# Design review: a minibinder against ribosomal RNA large subunit methyltransferase H

The target was ribosomal RNA large subunit methyltransferase H from Eubacteriaceae.

Target sequence: MNITLLTIEKINKPFIKKGIQEYNKRLSRYCKIKHITLKKIEDIHKNIKNNSYIILVNPKGEMMSSERLGSNIKKMGVQGKSDIVFLIADKEVLDGKEDMHLALTSMEMDSELMLLTLYEQIYRAFTLINNLPYHK

Starting binder sequence: SELKELIKLIKEFAENGSEEIYKKAIEAAQKIVRNSDKKGDKKVDDEFVIALMDFLDVFFEKRQ

A model of the two together, with the target as the first chain:
Amino acid sequence: MNITLLTIEKINKPFIKKGIQEYNKRLSRYCKIKHITLKKIEDIHKNIKNNSYIILVNPKGEMMSSERLGSNIKKMGVQGKSDIVFLIADKEVLDGKEDMHLALTSMEMDSELMLLTLYEQIYRAFTLINNLPYHK
Amino acid sequence: SELKELIKLIKEFAENGSEEIYKKAIEAAQKIVRNSDKKGDKKVDDEFVIALMDFLDVFFEKRQ
Repeated sequence: MNITLLTIEKINKPFIKKGIQEYNKRLSRYCKIKHITLKKIEDIHKNIKNNSYIILVNPKGEMMSSERLGSNIKKMGVQGKSDIVFLIADKEVLDGKEDMHLALTSMEMDSELMLLTLYEQIYRAFTLINNLPYHK
Repeated sequence: SELKELIKLIKEFAENGSEEIYKKAIEAAQKIVRNSDKKGDKKVDDEFVIALMDFLDVFFEKRQ
């Protein structure tokens, strides 16, 4: 399973990068995951395949439990959706073409904190899918 | 400090998962991100990342 996280704003804070690196290590046993900062909004299509499952992430989406997120990811794998794209952006960017609209929290967050939170939620979802302990 | 405030709020949230404590913890985490230097300091950055990852673990474990 390939997971791509797309952001529009650059990640500048070294401790955010360190946190992302740690989640990447923890996730490496479960999936191939990468983060890409888009240089311009038009570049979204370069990171989306015809069969990609597209998840829009912002506070206007549907909040769900980590168990439900894990169940949805597991279902995508069973259905042969091997390419999942999470886009941290507002709704107007995709004109409603996303397959899922997810809210991690109801509060607005800076994009760096939102990205770190998304990494944690993906990691938590995989630990639940596999019934494995969350790394402390 | 901002880090000490976040650690305090994480402990309070673990004991009492109220909406108010959640909002304060998110605000504290955002202040840490906004106020940190782009160049960073290895020792301070290690402390920040540990606190932020602990916050996210406690927050989402509590909301399961």

All structures and all gains or losses in binding described here were computed, and none was confirmed by measurement.

## Ser36 to Ala

The first variant changed Ser36 to Ala, in the loop between the binder's second and third helices. The serine lay against target Phe15, and its backbone formed a hydrogen bond with target Lys13. In a word, the prediction was "better", and this variant became the parent, the design on which further changes were made.

Ala36 kept the same contacts, so they did not explain the gain. A methyl group may simply have suited the neighboring aromatic ring better than a hydroxyl did.

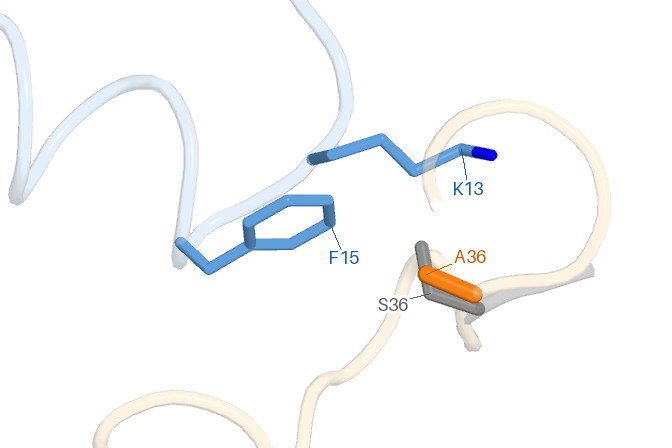
Ser36 to Ala beside target Lys13 and Phe15, with the old side chain in gray, the new one in orange and target residues in blue. Each close-up shows one of several predicted models, with close polar atoms joined by dashes; some don't hold up in repeat predictions, and the text doesn't count them.

## Gln64 to Asn

Gln64, the binder's last residue, was shortened to Asn. In the parent it hydrogen-bonded to the backbone of target Ser66. The variant's predicted association with the target was on par with the parent's, and Gln64 stayed.

Asn64 retained that bond, added one to the Ser66 side chain and rested against target Ser65 and Ser66. Polar contacts at a chain end may be worth little, since they compete with water and restrain a mobile residue.

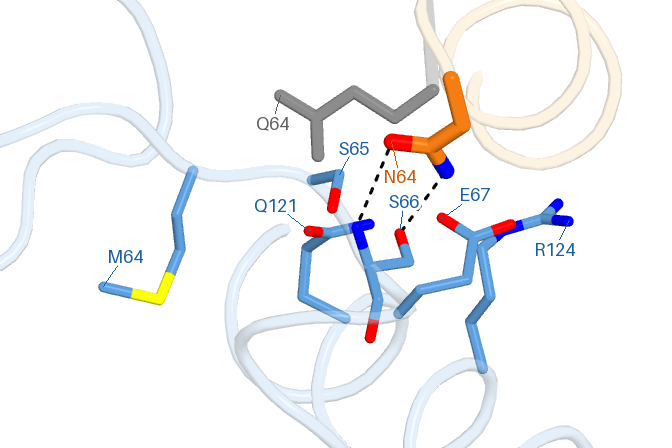
Gln64 to Asn, shown with target Ser65, Ser66, Glu67 and Arg124.

## Phe60 to Ser

Phe60, on the binder's third helix, was changed to Ser. Its ring had pressed against target Thr117, Gln121 and Arg124. With this change adopted, the target was expected to be held more tightly, and the variant became the parent.

Ser60 stayed against Arg124 and formed hydrogen bonds with it and with target Glu120 and Gln121. This patch is strongly polar, and a small hydroxyl probably served it better than a ring that covered polar groups without hydrogen-bonding to them.

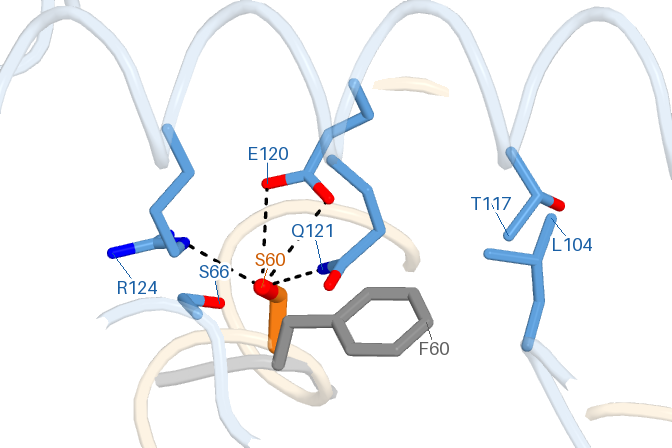
Ser60 in place of Phe60, near target Thr117, Glu120, Gln121 and Arg124.

## Gln64 to Asn, with Ser60 in place

Gln64 to Asn was tried again on the new parent, where the glutamine only grazed target Ser65, Ser66, Glu67, Arg124 and Leu128. Variant against parent, predicted binding was a tie, so the change was left out.

Asn64 again hydrogen-bonded to the backbone and side chain of Ser66, and it lay along Ser65 to Glu67. Binder Arg63 also bonded to the backbone of target Leu104. As before, extra bonds at the tail seemed to count for little.

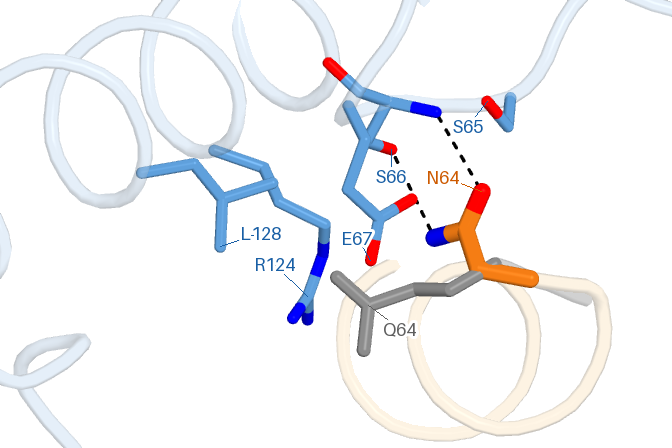
Gln64 to Asn among target Ser65, Ser66, Glu67, Arg124 and Leu128.

## Ile26 to Leu

Ile26, on the binder's second helix, was changed to Leu. It had been seated against target Met107 and Met109. The modelled complex was likely no different in tightness from the parent's, and Ile26 was retained.

Leu26 met the same methionines, whose flexible side chains could presumably accommodate either isomer. Nearby, binder Tyr22 traded a hydrogen bond to target Thr105 for contact with Met107, and binder Arg34 stopped packing against target Asp110.

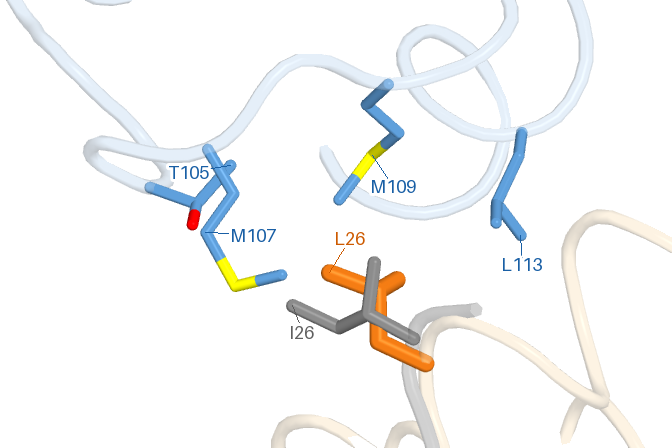
Ile26 to Leu next to target Met107 and Met109.

## Gln30 to Asn, Val49 to Met and Asp57 to Ser

This variant combined Gln30 to Asn on the binder's second helix with Val49 to Met and Asp57 to Ser on the third. Gln30 had bonded to the backbone of target Glu108 and Asp110 while touching Met109, Asp110 and Leu113. Val49 had rested on target Phe15 and Lys18. Asp57 had formed salt bridges with target Arg124 and Lys136, touched Tyr134 and bonded to Arg124 through its own backbone. Summed up in a word, the predicted result was "better", and all three changes passed into the parent.

Asn30 preserved the bonds to the backbone and the Met109 contact, and added a bond to the Glu108 side chain. Met49 lay over Lys18 and Gly19, where glycine leaves room for a longer neighbor. Ser57 gave up the salt bridges but kept the backbone bond and Tyr134.

Elsewhere, binder Ala29 reached target Leu113, and binder Val33 reached target Ile16 and Asp110. Binder Arg34 and Ala36 lost their backbone bonds to Lys13, and Arg34 lost its salt bridge with Asp110. Closer packing of the second helix may have outweighed these losses, but no single change could be credited.

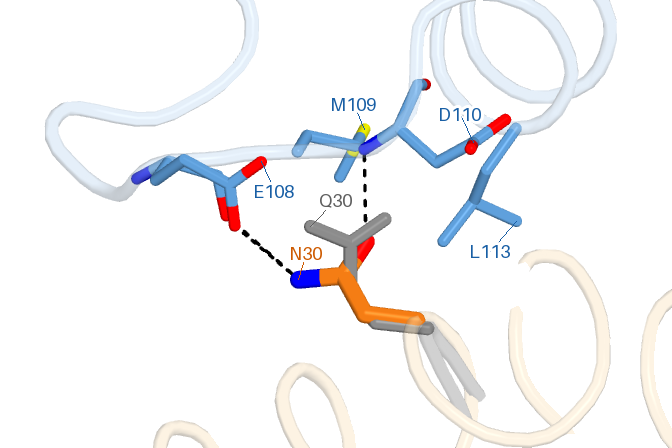
Gln30 to Asn beside target Glu108, Met109, Asp110 and Leu113.

## Lys42 to Glu

Lys42, on the binder's third helix, was changed to Glu. It had made only glancing contact with target Lys18, a residue of like charge. For the binder carrying Glu42, the computed association was level with the parent's, and the change was not kept.

Glu42 was just as peripheral and formed no salt bridge, which probably explained why reversing the charge did so little. Among other small shifts, binder Arg34 regained its salt bridge with target Asp110, and binder Val33 left target Ile16.

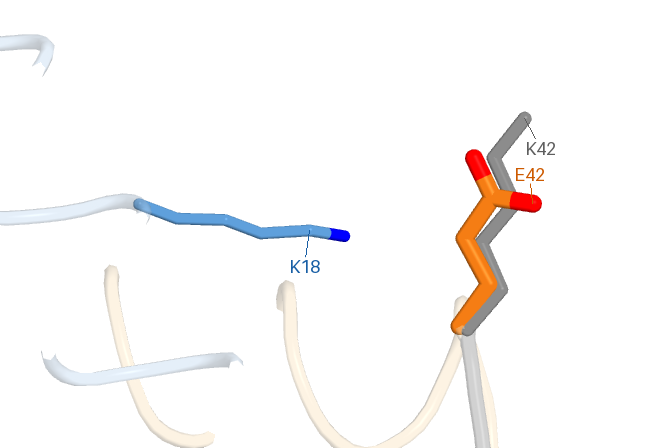
Lys42 to Glu, shown with target Lys18.

## Lys23 to Arg

Lys23, which leaned on target Met107 from the binder's second helix, was changed to Arg. Were this change adopted, the target was predicted to be held about equally tightly, so the parent stood.

Arg23 also leaned on Met107, and binder Gln64 picked up contact with target Leu128. Lysine and arginine both offer a long aliphatic stem, which may have been all that the methionine used.

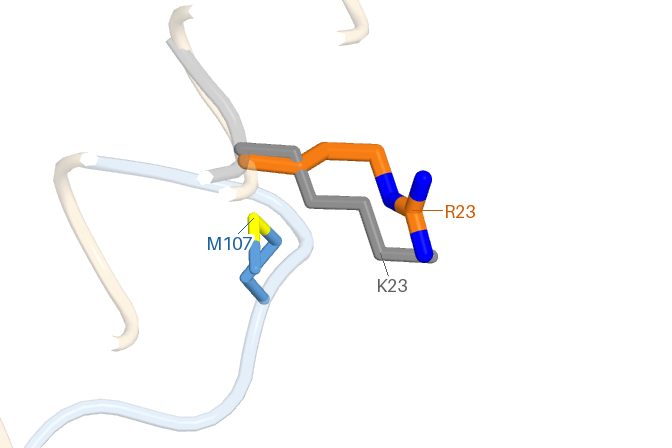
Lys23 to Arg alongside target Met107.

## Phe48 to Ile

Phe48, one of the binder's third-helix residues around target Phe15, was changed to Ile. Between variant and parent, predicted binding came out even, and Phe48 remained.

Ile48 still touched Phe15, suggesting that a nonpolar side chain sufficed and a ring was optional. The surroundings adjusted: binder Met49 gained contact with Phe15 as binder Ile32 lost it, and binder Ala29 and Val33 parted from target Leu113 and Ile16, respectively.

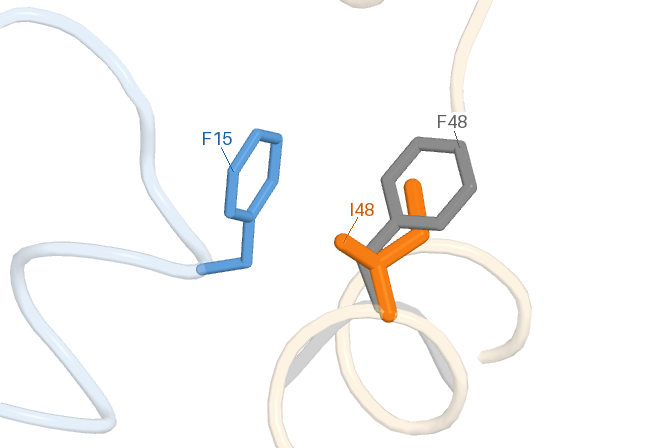
Phe48 to Ile against target Phe15.

## Lys38 to Arg

Lys38, in the binder loop leading into the third helix, was changed to Arg. It had rested against target Asn12. The predicted complex was about as tight as the parent's, and the change was set aside.

Arg38 touched Asn12 in turn without forming a hydrogen bond. One long, positive side chain was apparently as serviceable as the other at this edge of the site.

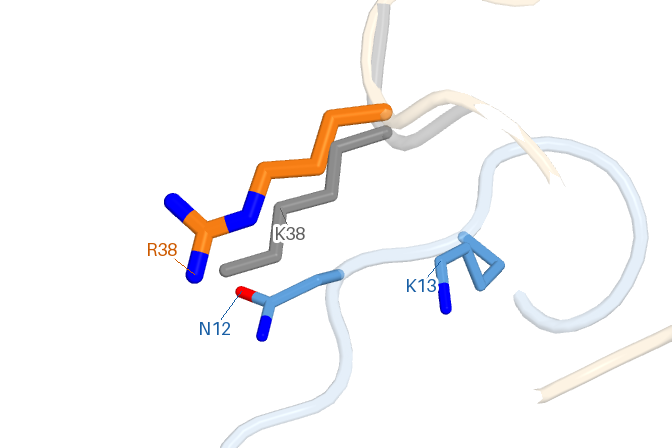
Lys38 to Arg near target Asn12 and Lys13.

## Asn30 to Tyr

Binder Asn30 was changed to Tyr. The asparagine had touched target Met109 and hydrogen-bonded to the Glu108 side chain and to the backbone of Glu108 and Asp110. Put briefly, the prediction was "far worse", and Asn30 was kept.

The binder shifted on the target. Tyr30 lay against target Lys13 and Leu113 and bonded to Asp110, but the bonds to the backbone were gone. Binder Ile26, Ala29 and Ile32 lost their contacts with target Met107, Leu113 and Phe15, respectively, and new contacts elsewhere did not compensate. Both Gln and Asn had engaged this target loop through an amide, which the bulky ring probably could not replace.

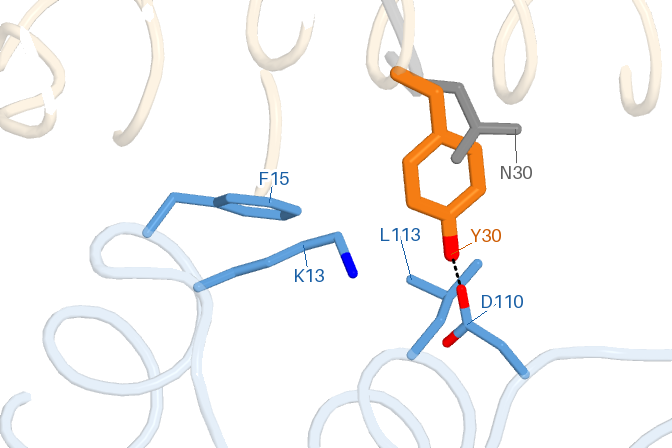
Asn30 to Tyr, shown with target Lys13, Phe15, Asp110 and Leu113.

## Met53 to Leu

Met53, on the binder's third helix, was changed to Leu. It had lain against target Glu22 and Tyr23. The variant's association with the target was predicted to match the parent's, and Met53 stayed.

Leu53 covered the same residues, while binder Arg34 formed a salt bridge with target Asp110. A medium-sized nonpolar side chain of either shape seemed adequate here.

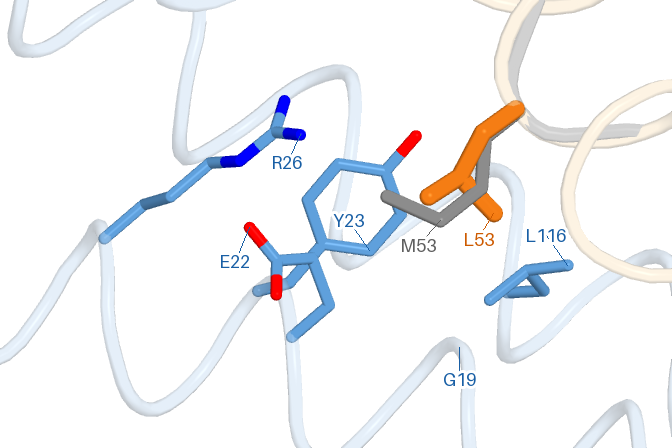
Met53 to Leu facing target Gly19, Glu22 and Tyr23.

## Met53 to Tyr, Leu56 to Lys and Ser60 to Gln

Three changes were made along the binder's third helix: Met53 to Tyr, Leu56 to Lys and Ser60 to Gln. Met53 had covered target Glu22 and Tyr23, Leu56 had sat against target Leu116, Thr117 and Glu120, and Ser60 had bonded to target Glu120 and Arg124. If these were adopted, the target was expected to be held far more weakly, so none was carried forward.

The variant could not be placed reliably on the target, leaving no new contacts to interpret. A charge beside Leu116 or added bulk at positions 53 and 60 could have been responsible, but their effects were not separated.

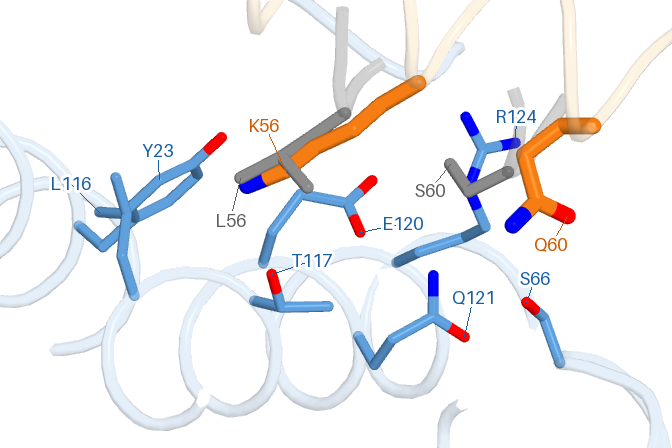
Leu56 to Lys and Ser60 to Gln, with target Leu116, Thr117, Glu120, Gln121 and Arg124.

## Met53 to Gln, Leu56 to Tyr and Ser57 to Leu

This variant changed binder Met53 to Gln, Leu56 to Tyr and Ser57 to Leu. In the parent, Met53 met target Glu22 and Tyr23, and Leu56 met target Leu116, Thr117 and Glu120. Ser57 touched target Tyr134 and bonded through its backbone to target Arg124. In predicted binding the advantage went to the parent, which was retained.

Gln53 left Glu22 and Tyr23 for target Lys136. Tyr56 hydrogen-bonded to Thr117 but no longer reached Leu116, and Leu57 only brushed Arg124. Binder Ala29, Ile32 and Val33 also lost nonpolar contacts. The new bonds probably failed to repay the lost packing, although no one change could be blamed.

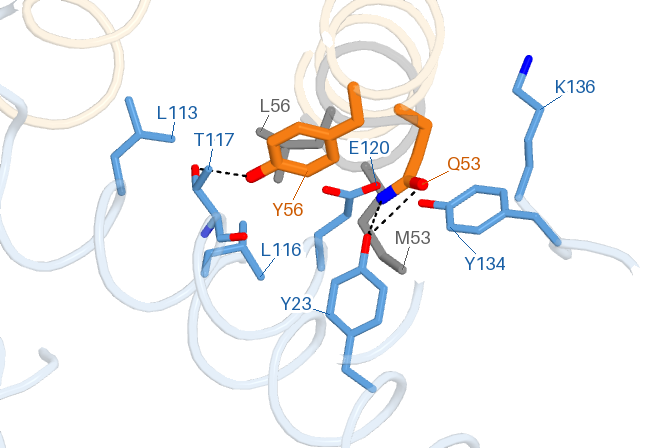
Leu56 to Tyr and Met53 to Gln, with target Tyr23, Leu116, Thr117, Glu120 and Lys136.

## Leu52 to Arg

Leu52, on the binder's third helix, was changed to Arg. It had been in contact with target Phe15 and Leu116. The computed complex was likely far looser than the parent's, and Leu52 was kept.

No dependable binding arrangement emerged for this variant. The likely cause was the introduction of a long, charged side chain between hydrophobic residues, where it would shed water without finding a countercharge.

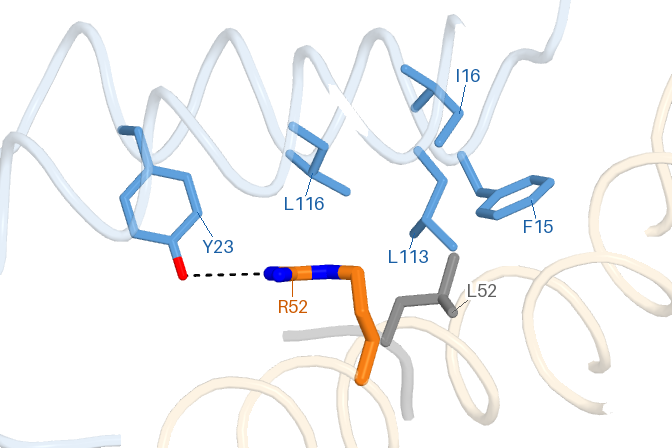
Leu52 to Arg amid target Phe15, Ile16, Tyr23, Leu113 and Leu116.

## Val33 to Tyr

Val33, on the binder's second helix, was changed to Tyr. It had fitted against target Phe15, Ile16 and Asp110, with a backbone hydrogen bond to target Lys13. The short verdict on predicted binding was "much worse", and the parent was unchanged.

Tyr33 kept the backbone bond, spread across target Lys13, Phe15, Asp110, Glu112 and Leu113, and bonded to Glu112. However, it lost Ile16, and binder Ala29, Asn30 and Ile32 came away from target Leu113, Met109 and Phe15, respectively. The large ring appeared to win its contacts by propping the rest of the helix off the surface.

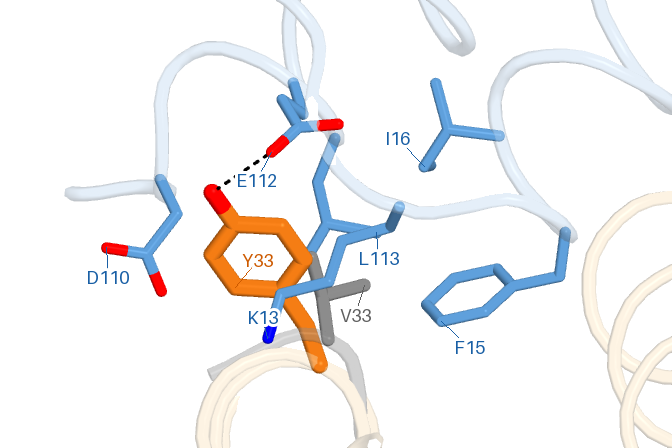
Val33 to Tyr among target Lys13, Phe15, Ile16, Asp110, Glu112 and Leu113.

## What the predictions favored for this target

The best design carried Gln30 to Asn, Ser36 to Ala, Val49 to Met, Asp57 to Ser and Phe60 to Ser. It was predicted to bind far better than the starting binder, with a confidently modelled interface.

Final binder sequence: SELKELIKLIKEFAENGSEEIYKKAIEAANKIVRNADKKGDKKVDDEFMIALMDFLSVFSEKRQ

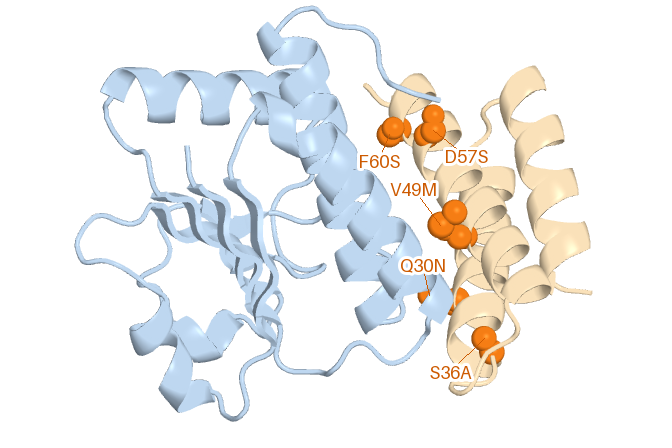
The final complex, with the target in pale blue, the binder in pale orange and side chains that differ from the start as orange spheres.

The predictions favored a close nonpolar fit around target Phe15, Ile16, Leu113 and Leu116, supplied by binder Ala29, Ile32, Val33, Ala36, Phe48, Leu52 and Leu56. Position 33 did best with a compact side chain and position 52 with a hydrophobic one, while positions 26, 48 and 53 accepted similar nonpolar replacements. Met49 over target Lys18 and Gly19 was part of a favorable combination, and binder Asp46 formed a salt bridge with Lys18.

At the polar patches, the predictions favored modest side chains that hydrogen-bond: an amide at binder position 30 for the backbone of target Glu108 and Asp110, and serine at position 60 for target Glu120 and Arg124. Salt bridges from position 57 were dispensable in the combination tested, and the changes tried at positions 23, 38, 42 and 64 made little difference.

The changes to avoid, on these predictions, were tyrosine at 30 or 33, arginine at 52, and combinations that replaced both Met53 and Leu56 with polar or bulkier residues. Extra contacts at one position were a poor bargain when neighboring residues lost their fit.